Biochemist: The target is DNA-directed RNA polymerase subunit alpha from Lachnospiraceae.

Target sequence: MRNIKDSTFPENILEEIGINKVSEKKIDYSRLTDDQVNGLLYAISQMKRRDSIILLCRYEDKMTYKEIGERFSITSERVLQLVAKGLRKLRHPVRYCYIIWGYETYTQMLSERRMQLAALKREEIEKSGSDILQTDVSVLQLTIRTWNILNRNGIHTLGELISILAEDKEGLGIRIGRNSLSEVVCKLEELGLLSDC

Starting nanobody, numbered sequentially along the chain: QVQLQESGGGLVQAGGSLRLSCTASGRTFGTYRMGWFRQAPGKDREFVAAISMGGGSTDNAGSVKGRFTISRDNAKNTVYLQMNSLKPEDTAVYYCAARNLLEPGENGEYQYWGQGTQVTVSS

Predicted complex (target, then binder):
């Protein structure tokens, strides 16, 4: 078992992040699963490439701030600032949850929550007494511009909207602009009515 | 993309030493974690040693700890495996591998592999 005095990657960076101080779920920094290590690497990779490499130089290669600064042609003080910024970003739940649960596990948890939220929203809409696909497009709460485009083309239900977009993905036949198309696609995805594949 | 070429394999007597080299093509060698793996006939490929992109951290399999030393020279785009106190059970094809830790979607797997070099240890 490694301890703080003998810390190597990834234990050393986990101790400096202090995940166990900010998360309700605690982990053993010396016994991460492969999925948790991949989660840490994923969380680091979401930063700018230079900042990600600097963190690995510091914690995996154990380079000094001076050595890193020489490699990147920046001052050691700037390196210290970038390392501190990176550690601060990793203290956010949007990143450290990948470390806590592991990349595959947390990605699956997010997918399940997204599906649950979509199902709850669909149930809320269906309380008005109609099948979701036969529900008026007004439930999407579109901008007036976008709503008018759909109505002028005779698109009144979610089912009609989905069918039209399946045959004409860019909306050329209904003259829908890029912004309005993006809005429609986003709203349909929130309800789980478009395939993620 | 990086291409890896091993060299330095051969026949050696038990108790002897051998140094493997792996040269990489490409400008990004210094951003790869490098590893050595080996595969004996009829066995699964096994981890031997790995070294961080700057050379500051190494990891060795228990079976070679104390006998094998991984090192790298980033100016020459080369990683080395110094093998001392060789045993007949070290006989295998040795592979060099490279992993960019910041390329997501790969669960711990090395992305690039050399073609291998044969090491044979006779008694």
């Amino acid at each position: 078992m490694r301890n703080i005095k003998d810390s190597t990657f990834p234990e050393n960076i986990l101790e400096e992040i202090g995940i166990n101080k900010v998360s309700e779920k605690k982990i053993d920094y010396s016994r991460l699963t492969d999925d948790q290590v991949n989660g840490l690497l994923y969380a680091i990779s979401q930063m700018k490439r230079r900042d990600s490499i600097i963190l690995l130089c510091r914690y995996e290669d154990k380079m000094t701030y001076k050595e890193i600064g020489e490699r990147f042609s920046i001052t050691s003080e700037r390196v210290l600032q970038l390392v501190a910024k990176g550690l601060r970003k990793l203290r956010h739940p949007v990143r450290y949850c990948y470390i806590i649960w592991g990349y595959e596990t947390y990605t699956q948890m997010l997918s399940e929550r997204r599906m649950q939220l979509a199902a709850l929203k669909r149930e809320e809409i269906e309380k008005s007494g109609s099948d979701i696909l036969q529900t008026d497009v007004s439930v999407l709460q579109l901008t007036i511009r976008t709503w008018n485009i759909l109505n002028r083309n005779g698109i009144h239900t979610l089912g009609e909207l989905i069918s039209i977009l399946a045959e004409d993905k860019e909306g050329l036949g209904i003259r829908i602009g890029r912004n309005s198309l993006s809005e429609v696609v986003c709203k349909l995805e929130e309800l789980g009515l478009l395939s993620d594949c | 993309q990086v291409q890896l070429q091993e060299s330095g394999g051969g026949l050696v007597q038990a108790g002897g030493s051998l140094r493997l080299s792996c040269t990489a093509s490409g400008r990004t060698f210094g951003t790869y974690r490098m590893g050595w793996f080996r595969q004996a006939p009829g066995k699964d490929r096994e981890f031997v040693a790995a070294i961080s992109m700057g050379g500051g951290s190494t990891d060795n399999a228990g079976s070679v700890k104390g006998r094998f030393t991984i090192s790298r020279d980033n100016a020459k785009n080369t990683v080395y495996l110094q093998m001392n106190s060789l045993k007949p059970e070290d006989t295998a094809v040795y592979y060099c591998a490279a992993r960019n830790l910041l390329e997501p979607g790969e669960n711990g797997e090395y992305q690039y592999w050399g073609q291998g070099t044969q090491v044979t240890v006779s008694s």

Structural biologist: All the structures and binding effects here are computed predictions, and none is a measurement.

Biochemist: Estimate whether S57G, L101T and L102D together improve, impair or maintain binding.

Structural biologist: They likely impair it, so the starting design remains our reference. In the nanobody's CDR3, Leu101 rests on target Leu41 and Leu56, and Leu102 on target Ser45, Ser52, Ile53 and Leu56. In CDR2, Ser57 lies against target Glu60. The mutant cannot be placed reliably. Polar and charged groups probably suit that largely hydrophobic patch poorly, though the three effects cannot be separated.

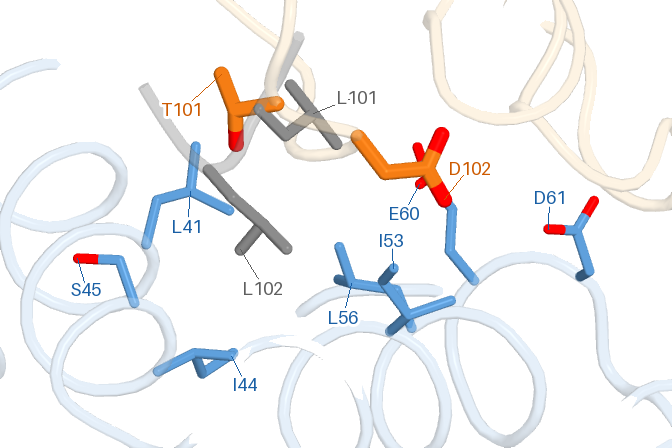
L101T and L102D are overlaid on the reference pose, with old side chains gray, new ones orange, and target residues, including Leu41, Ile53 and Leu56, blue. Each close-up shows one of several predicted models, with close polar atoms joined by dashes; some don't hold up in repeat predictions, and the text doesn't count them.

Biochemist: Should I expect M53L, G55L and L101F to leave binding intact, or change it?

Structural biologist: Expect a change for the worse. In the reference, CDR2 Met53 touches target Ile53, Leu56 and Cys57, the Gly55 backbone hydrogen-bonds to target Asp61, and Leu101 meets the two target leucines. The mutant has no dependable pose to show which contact suffers.

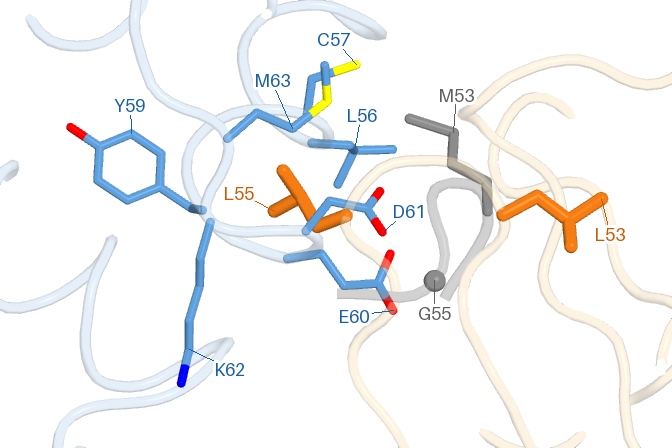
M53L and G55L are laid onto the reference pose near target Leu56, Cys57 and Asp61.

Biochemist: Would you expect L101Y alone to loosen the nanobody's hold?

Structural biologist: Yes, the predicted hold loosens. Leucine fits against target Leu41 and Leu56, whereas tyrosine yields no convincing bound arrangement. I infer that its larger, rigid ring fits this spot poorly.

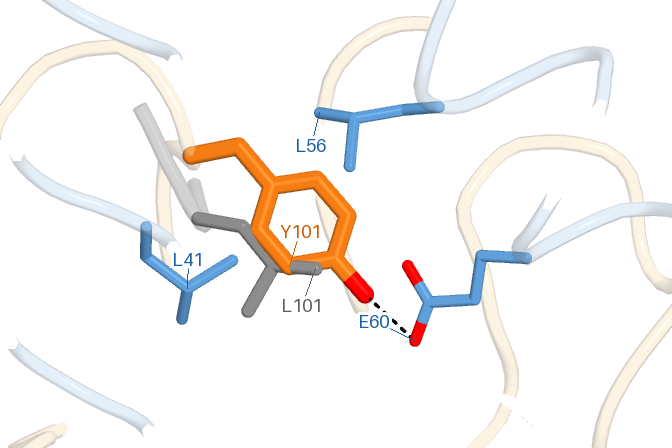
L101Y is shown with target Leu41, Leu56 and Glu60.

Biochemist: Is the mutant with S52N, G56R and G108L a stronger binder than the reference?

Structural biologist: No, it is predicted to be weaker. Nanobody Ser52 lies against target Glu60 and hydrogen-bonds to target Asp61, which also bonds to the Gly56 backbone. Gly108 in CDR3 just grazes target Asn38. The mutant's placement is uncertain, so crowding around Asp61 is only a plausible explanation.

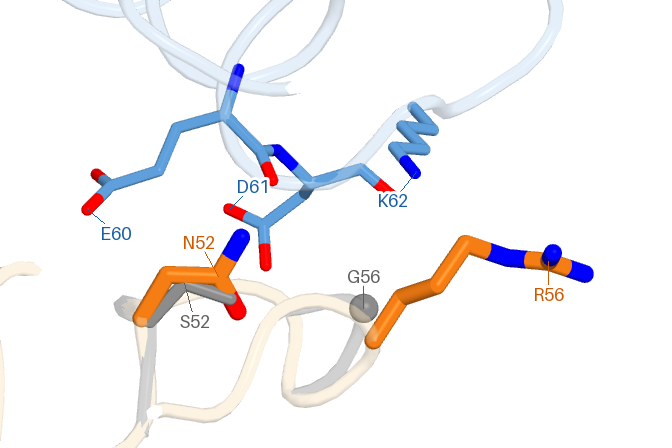
S52N and G56R are superimposed on the reference pose beside target Glu60, Asp61 and Lys62.

Biochemist: What is your estimate for G54F: improved, impaired or maintained binding?

Structural biologist: Likely much improved, and this mutant becomes the reference. Gly54 in CDR2 offers only a backbone hydrogen bond to target Asp61. Phenylalanine keeps it and settles against target Cys57, Asp61, Met63 and Arg71, probably burying surface that glycine leaves open. Nanobody Met53 gives up target Ile53 and Cys57 but gains a backbone bond to Asp61, while nanobody Ser57 bonds to the backbone of target Glu60.

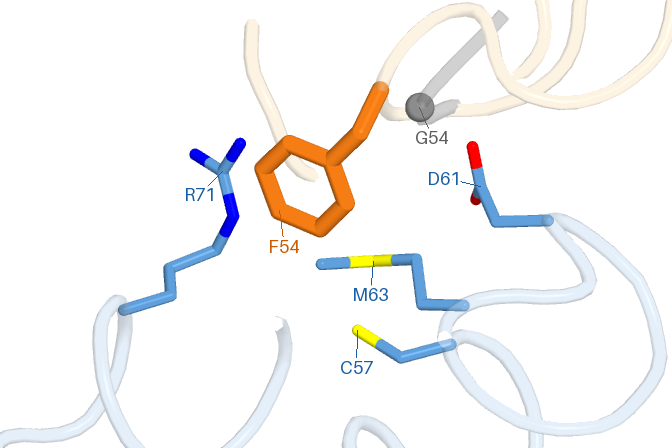
G54F is shown with target Cys57, Asp61, Met63 and Arg71.

Biochemist: Should G55L, next door, leave binding intact or change it?

Structural biologist: The prediction changes greatly for the worse. Gly55 bonds through its backbone to target Asp61, and with leucine there is no trustworthy pose. The loop may need glycine's backbone freedom here, or may lack room for the side chain.

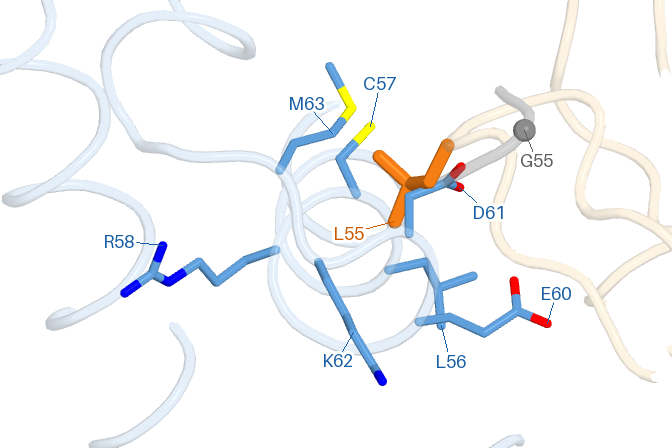
G55L is overlaid on the reference pose near target Glu60, Asp61 and Lys62.

Biochemist: Would S57E, R99I and N100D loosen the hold?

Structural biologist: Yes, the modelled hold loosens. Glu57 trades serine's bond to target Glu60 for contact with target Asp61 and Lys62, and sits near the like charge of target Asp6. In CDR3, Arg99 skims target Asn38 and Leu41, whereas Ile99 meets target Ile4. Asp100 loses asparagine's faint contact with target Arg49. Other new contacts with the target's N-terminus suggest a rearranged interface, with no single substitution clearly responsible.

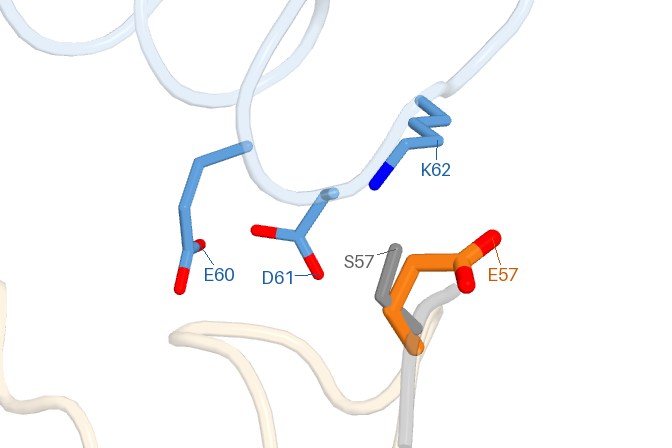
S57E is shown beside target Glu60, Asp61 and Lys62.

Biochemist: Is the G108V mutant a stronger binder than the reference?

Structural biologist: No, it is predicted to be about equivalent, and is not carried forward. Valine rests against target Asn38, which glycine only brushes. A small hydrophobic group against a polar amide apparently adds little.

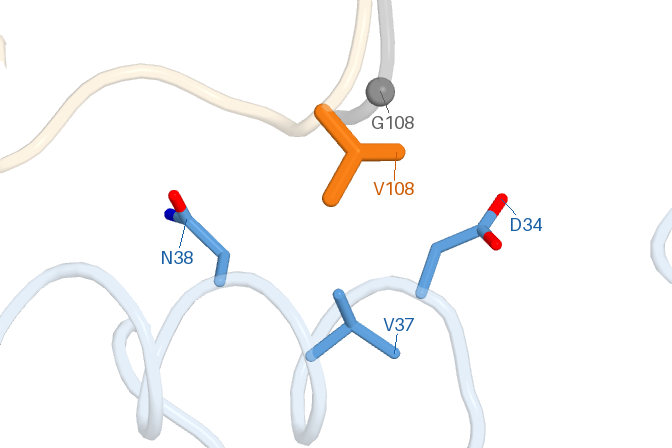
G108V is shown with target Asp34, Val37 and Asn38.

Biochemist: Estimate whether T31E, F54E and R99L improve, impair or maintain binding.

Structural biologist: They likely impair it. In CDR1, Thr31 hardly reaches target Arg49, while Glu31 forms a salt bridge with it and touches target Ile53. Glu54 pairs with target Arg71 but loses the ring's contact with target Cys57. Leu99 lacks even arginine's light contacts, and nanobody Met53 loses its backbone bond to target Asp61. The new salt bridges seem not to repay these losses, perhaps because charged groups are costly to strip of water.

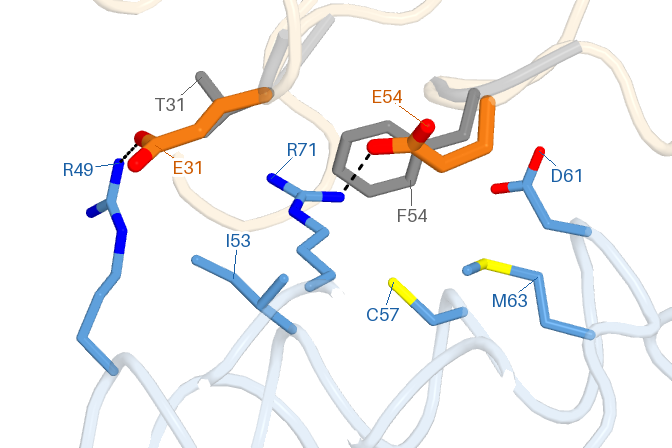
T31E and F54E are shown with target Arg49, Ile53, Cys57 and Arg71.

Biochemist: Should I expect binding to stay intact or change with S52I, G55L and L102F?

Structural biologist: Expect it to become far worse. Isoleucine removes the hydroxyl that nanobody Ser52 offers target Asp61, and phenylalanine adds bulk where Leu102 meets target Ser45, Ser52 and Leu56. No reliable complex emerges. G55L is very damaging alone, so this says little about the other two.

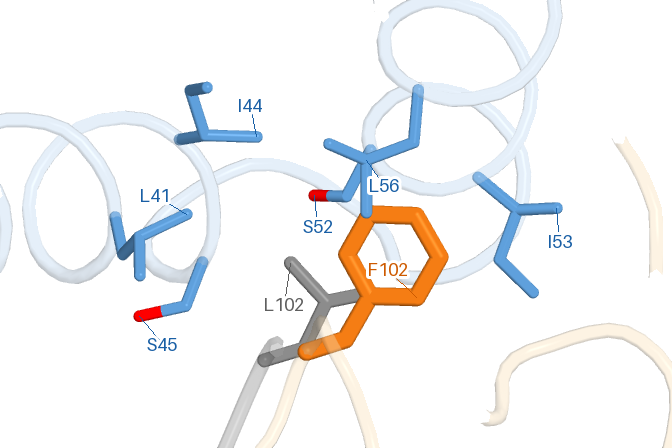
L102F is laid onto the reference pose among target Ser45, Ser52, Ile53 and Leu56.

Biochemist: Would you expect L101F by itself to loosen the hold?

Structural biologist: Yes, it is predicted to loosen. In this reference Leu101 touches target Leu41, Leu56 and Glu60, but phenylalanine retains only Leu56. Neighbouring Leu102 also loses target Ser52, and the Met53 backbone loses target Asp61. Together with the tyrosine result, this suggests that leucine's shape matters beyond its hydrophobicity.

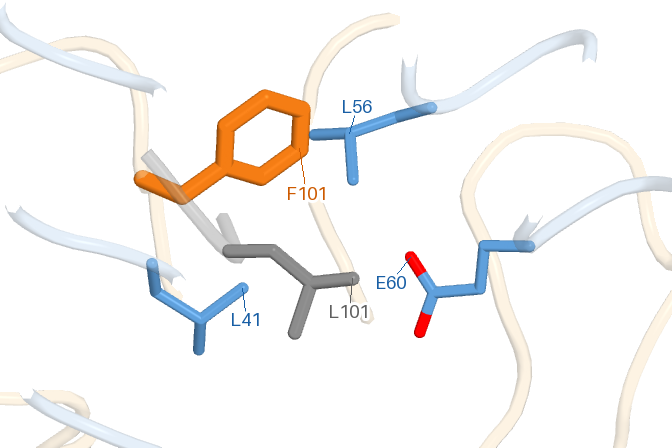
L101F is shown with target Leu41, Leu56 and Glu60.

Biochemist: Does the mutant with M53L, G108V and E109Q bind more strongly than the reference?

Structural biologist: Yes, it is predicted to be stronger, and all three substitutions enter the reference. Leu53 keeps methionine's contacts with target Leu56 and Asp61 and adds a backbone bond to target Glu60. Val108 makes no lasting contact, and Gln109 brushes target Asp34 where glutamate had no steady partner. Nanobody Phe54 now reaches target Ile53, and the Gly105 backbone bonds to target Asn38. Both loops may sit better, but I cannot credit one substitution.

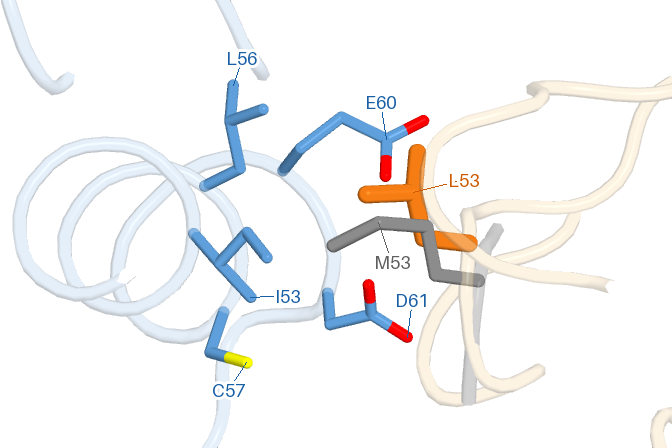
M53L is shown with target Ile53, Leu56, Glu60 and Asp61.

Biochemist: Are S52R, R99M and N107Y likely to improve, impair or maintain binding?

Structural biologist: They likely impair it severely. Each replaces a hydrogen-bonding nanobody residue: Ser52 bonds to target Asp61, Arg99 to target Asn38, and Asn107 to target Asp35. Disrupting those bonds could explain the drop, although the mutant's pose is too uncertain to tell.

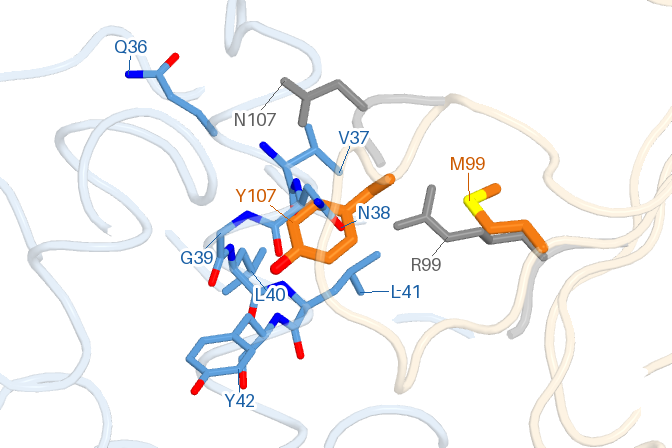
R99M and N107Y are overlaid on the reference pose near target Asn38, Leu41 and Tyr42.

Biochemist: Should L53F, P104L and E106G leave binding intact, or change it?

Structural biologist: Computed binding changes sharply for the worse. Phe53 still touches target Leu56 but loses the backbone bonds to target Glu60 and Asp61. In CDR3, Pro104 lies on target Leu41 and Tyr42, whereas Leu104 meets target Ser45. Position 106 makes only glancing contacts either way. Nanobody Arg99 switches from target Asn38 to a salt bridge with target Glu60, which suggests the combination reshapes CDR3.

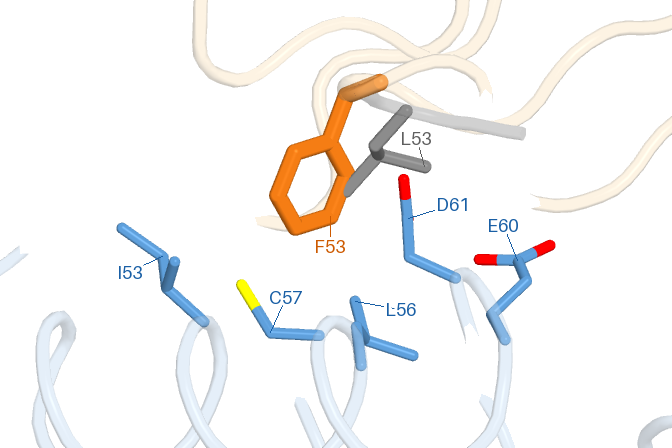
L53F is shown with target Leu56, Glu60 and Asp61.

Biochemist: Would R99I on its own loosen the hold?

Structural biologist: Yes, the predicted hold loosens greatly. Arginine's hydrogen bond to target Asn38 disappears, and isoleucine finds no steady partner. Nanobody Val108 gains contact with Asn38, but Leu53 and Leu101 lose target Glu60, and Phe54 loses target Ile53. I infer that Arg99 helps seat both loops.

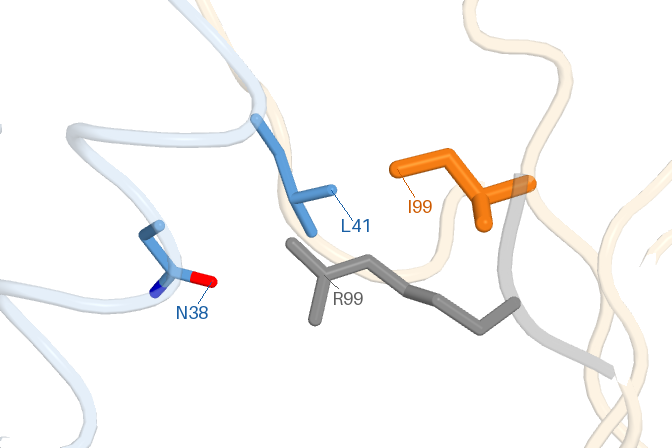
R99I is shown with target Asn38 and Leu41.

Biochemist: Is the E106P mutant a stronger binder than the reference?

Structural biologist: No, it is modelled as weaker. Glutamate and proline both just skim target Asn38 and Glu104, so their own contacts do not explain it. Nanobody Asn107, however, loses its hydrogen bond and packing with target Asp35, possibly because proline restricts the adjacent backbone.

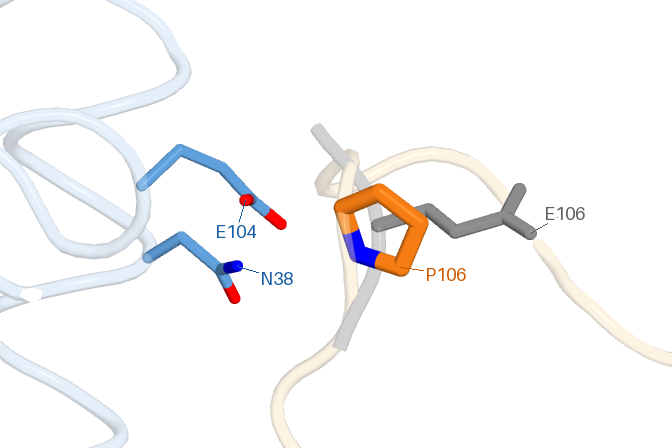
E106P is shown with target Asn38 and Glu104.

Biochemist: Estimate whether T28D, G30S and S57E improve, impair or maintain binding.

Structural biologist: They likely improve it, and all three are kept. In CDR1, Thr28 has no stable partner, while Asp28 forms a salt bridge with target Arg49. Position 30 makes no steady contact before or after. Glu57 exchanges serine's bond to the target Glu60 backbone for contact with target Asp61 and Lys62. The salt bridge is a plausible contributor, but nothing isolates it, and S57E also appears in an earlier mutant that fares worse.

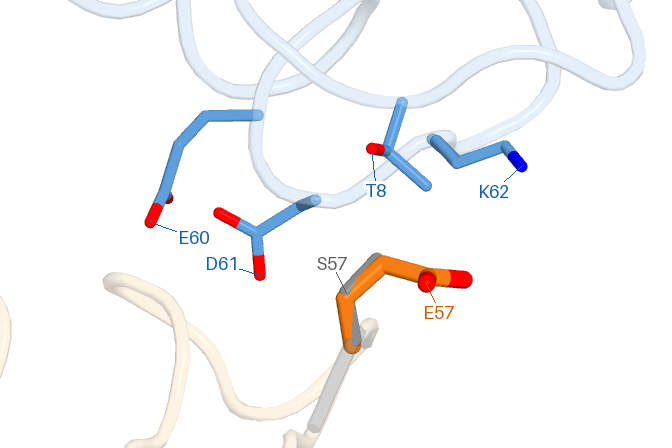
S57E is shown with target Thr8, Glu60, Asp61 and Lys62.

Biochemist: Which design is best overall?

Structural biologist: The one carrying T28D, G30S, M53L, G54F, S57E, G108V and E109Q. It is predicted to bind far better than the start, with a confidently modelled interface.

Its sequence is: QVQLQESGGGLVQAGGSLRLSCTASGRDFSTYRMGWFRQAPGKDREFVAAISLFGGETDNAGSVKGRFTISRDNAKNTVYLQMNSLKPEDTAVYYCAARNLLEPGENVQYQYWGQGTQVTVSS

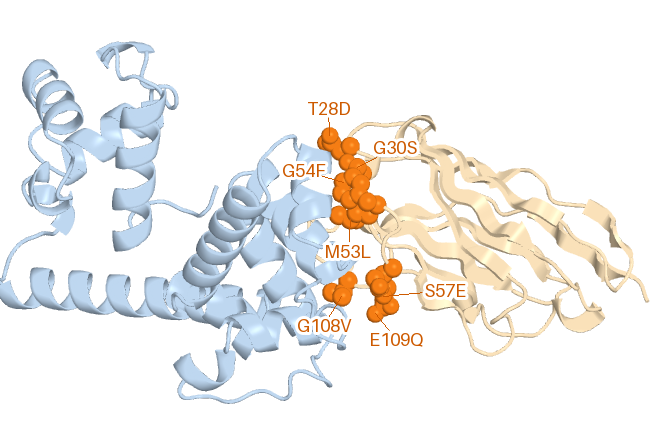
The whole final complex is shown with the target pale blue, the nanobody pale orange, and side chains that differ from the start as orange spheres.

Biochemist: So what does this target want from a binder?

Structural biologist: The predictions favor a CDR2 that surrounds target Asp61 with hydrogen bonds from nanobody Ser52 and the backbone of residues 53 to 56. Phenylalanine at 54, lying against target Ile53, Cys57 and Arg71, gives the clearest gain, while 55 is best left as glycine.

In CDR3, they favor leucines at 101 and 102 and proline at 104 over the target's helical surface of Leu41, Tyr42, Ile53 and Leu56, though of these only 101 is varied alone. They also favor keeping Arg99, even though it is not among the final design's main contacts. Complementary charges complete the interface, with nanobody Arg33 paired to target Glu60 and Asp28 to target Arg49.

They disfavor aromatic rings at 101, leucine at 55, isoleucine at 99 and proline at 106. Less certainly, since the evidence comes from combined substitutions, they disfavor enlarging nanobody Ser52 or replacing the hydrophobic side chains at 54 and 102 with acids.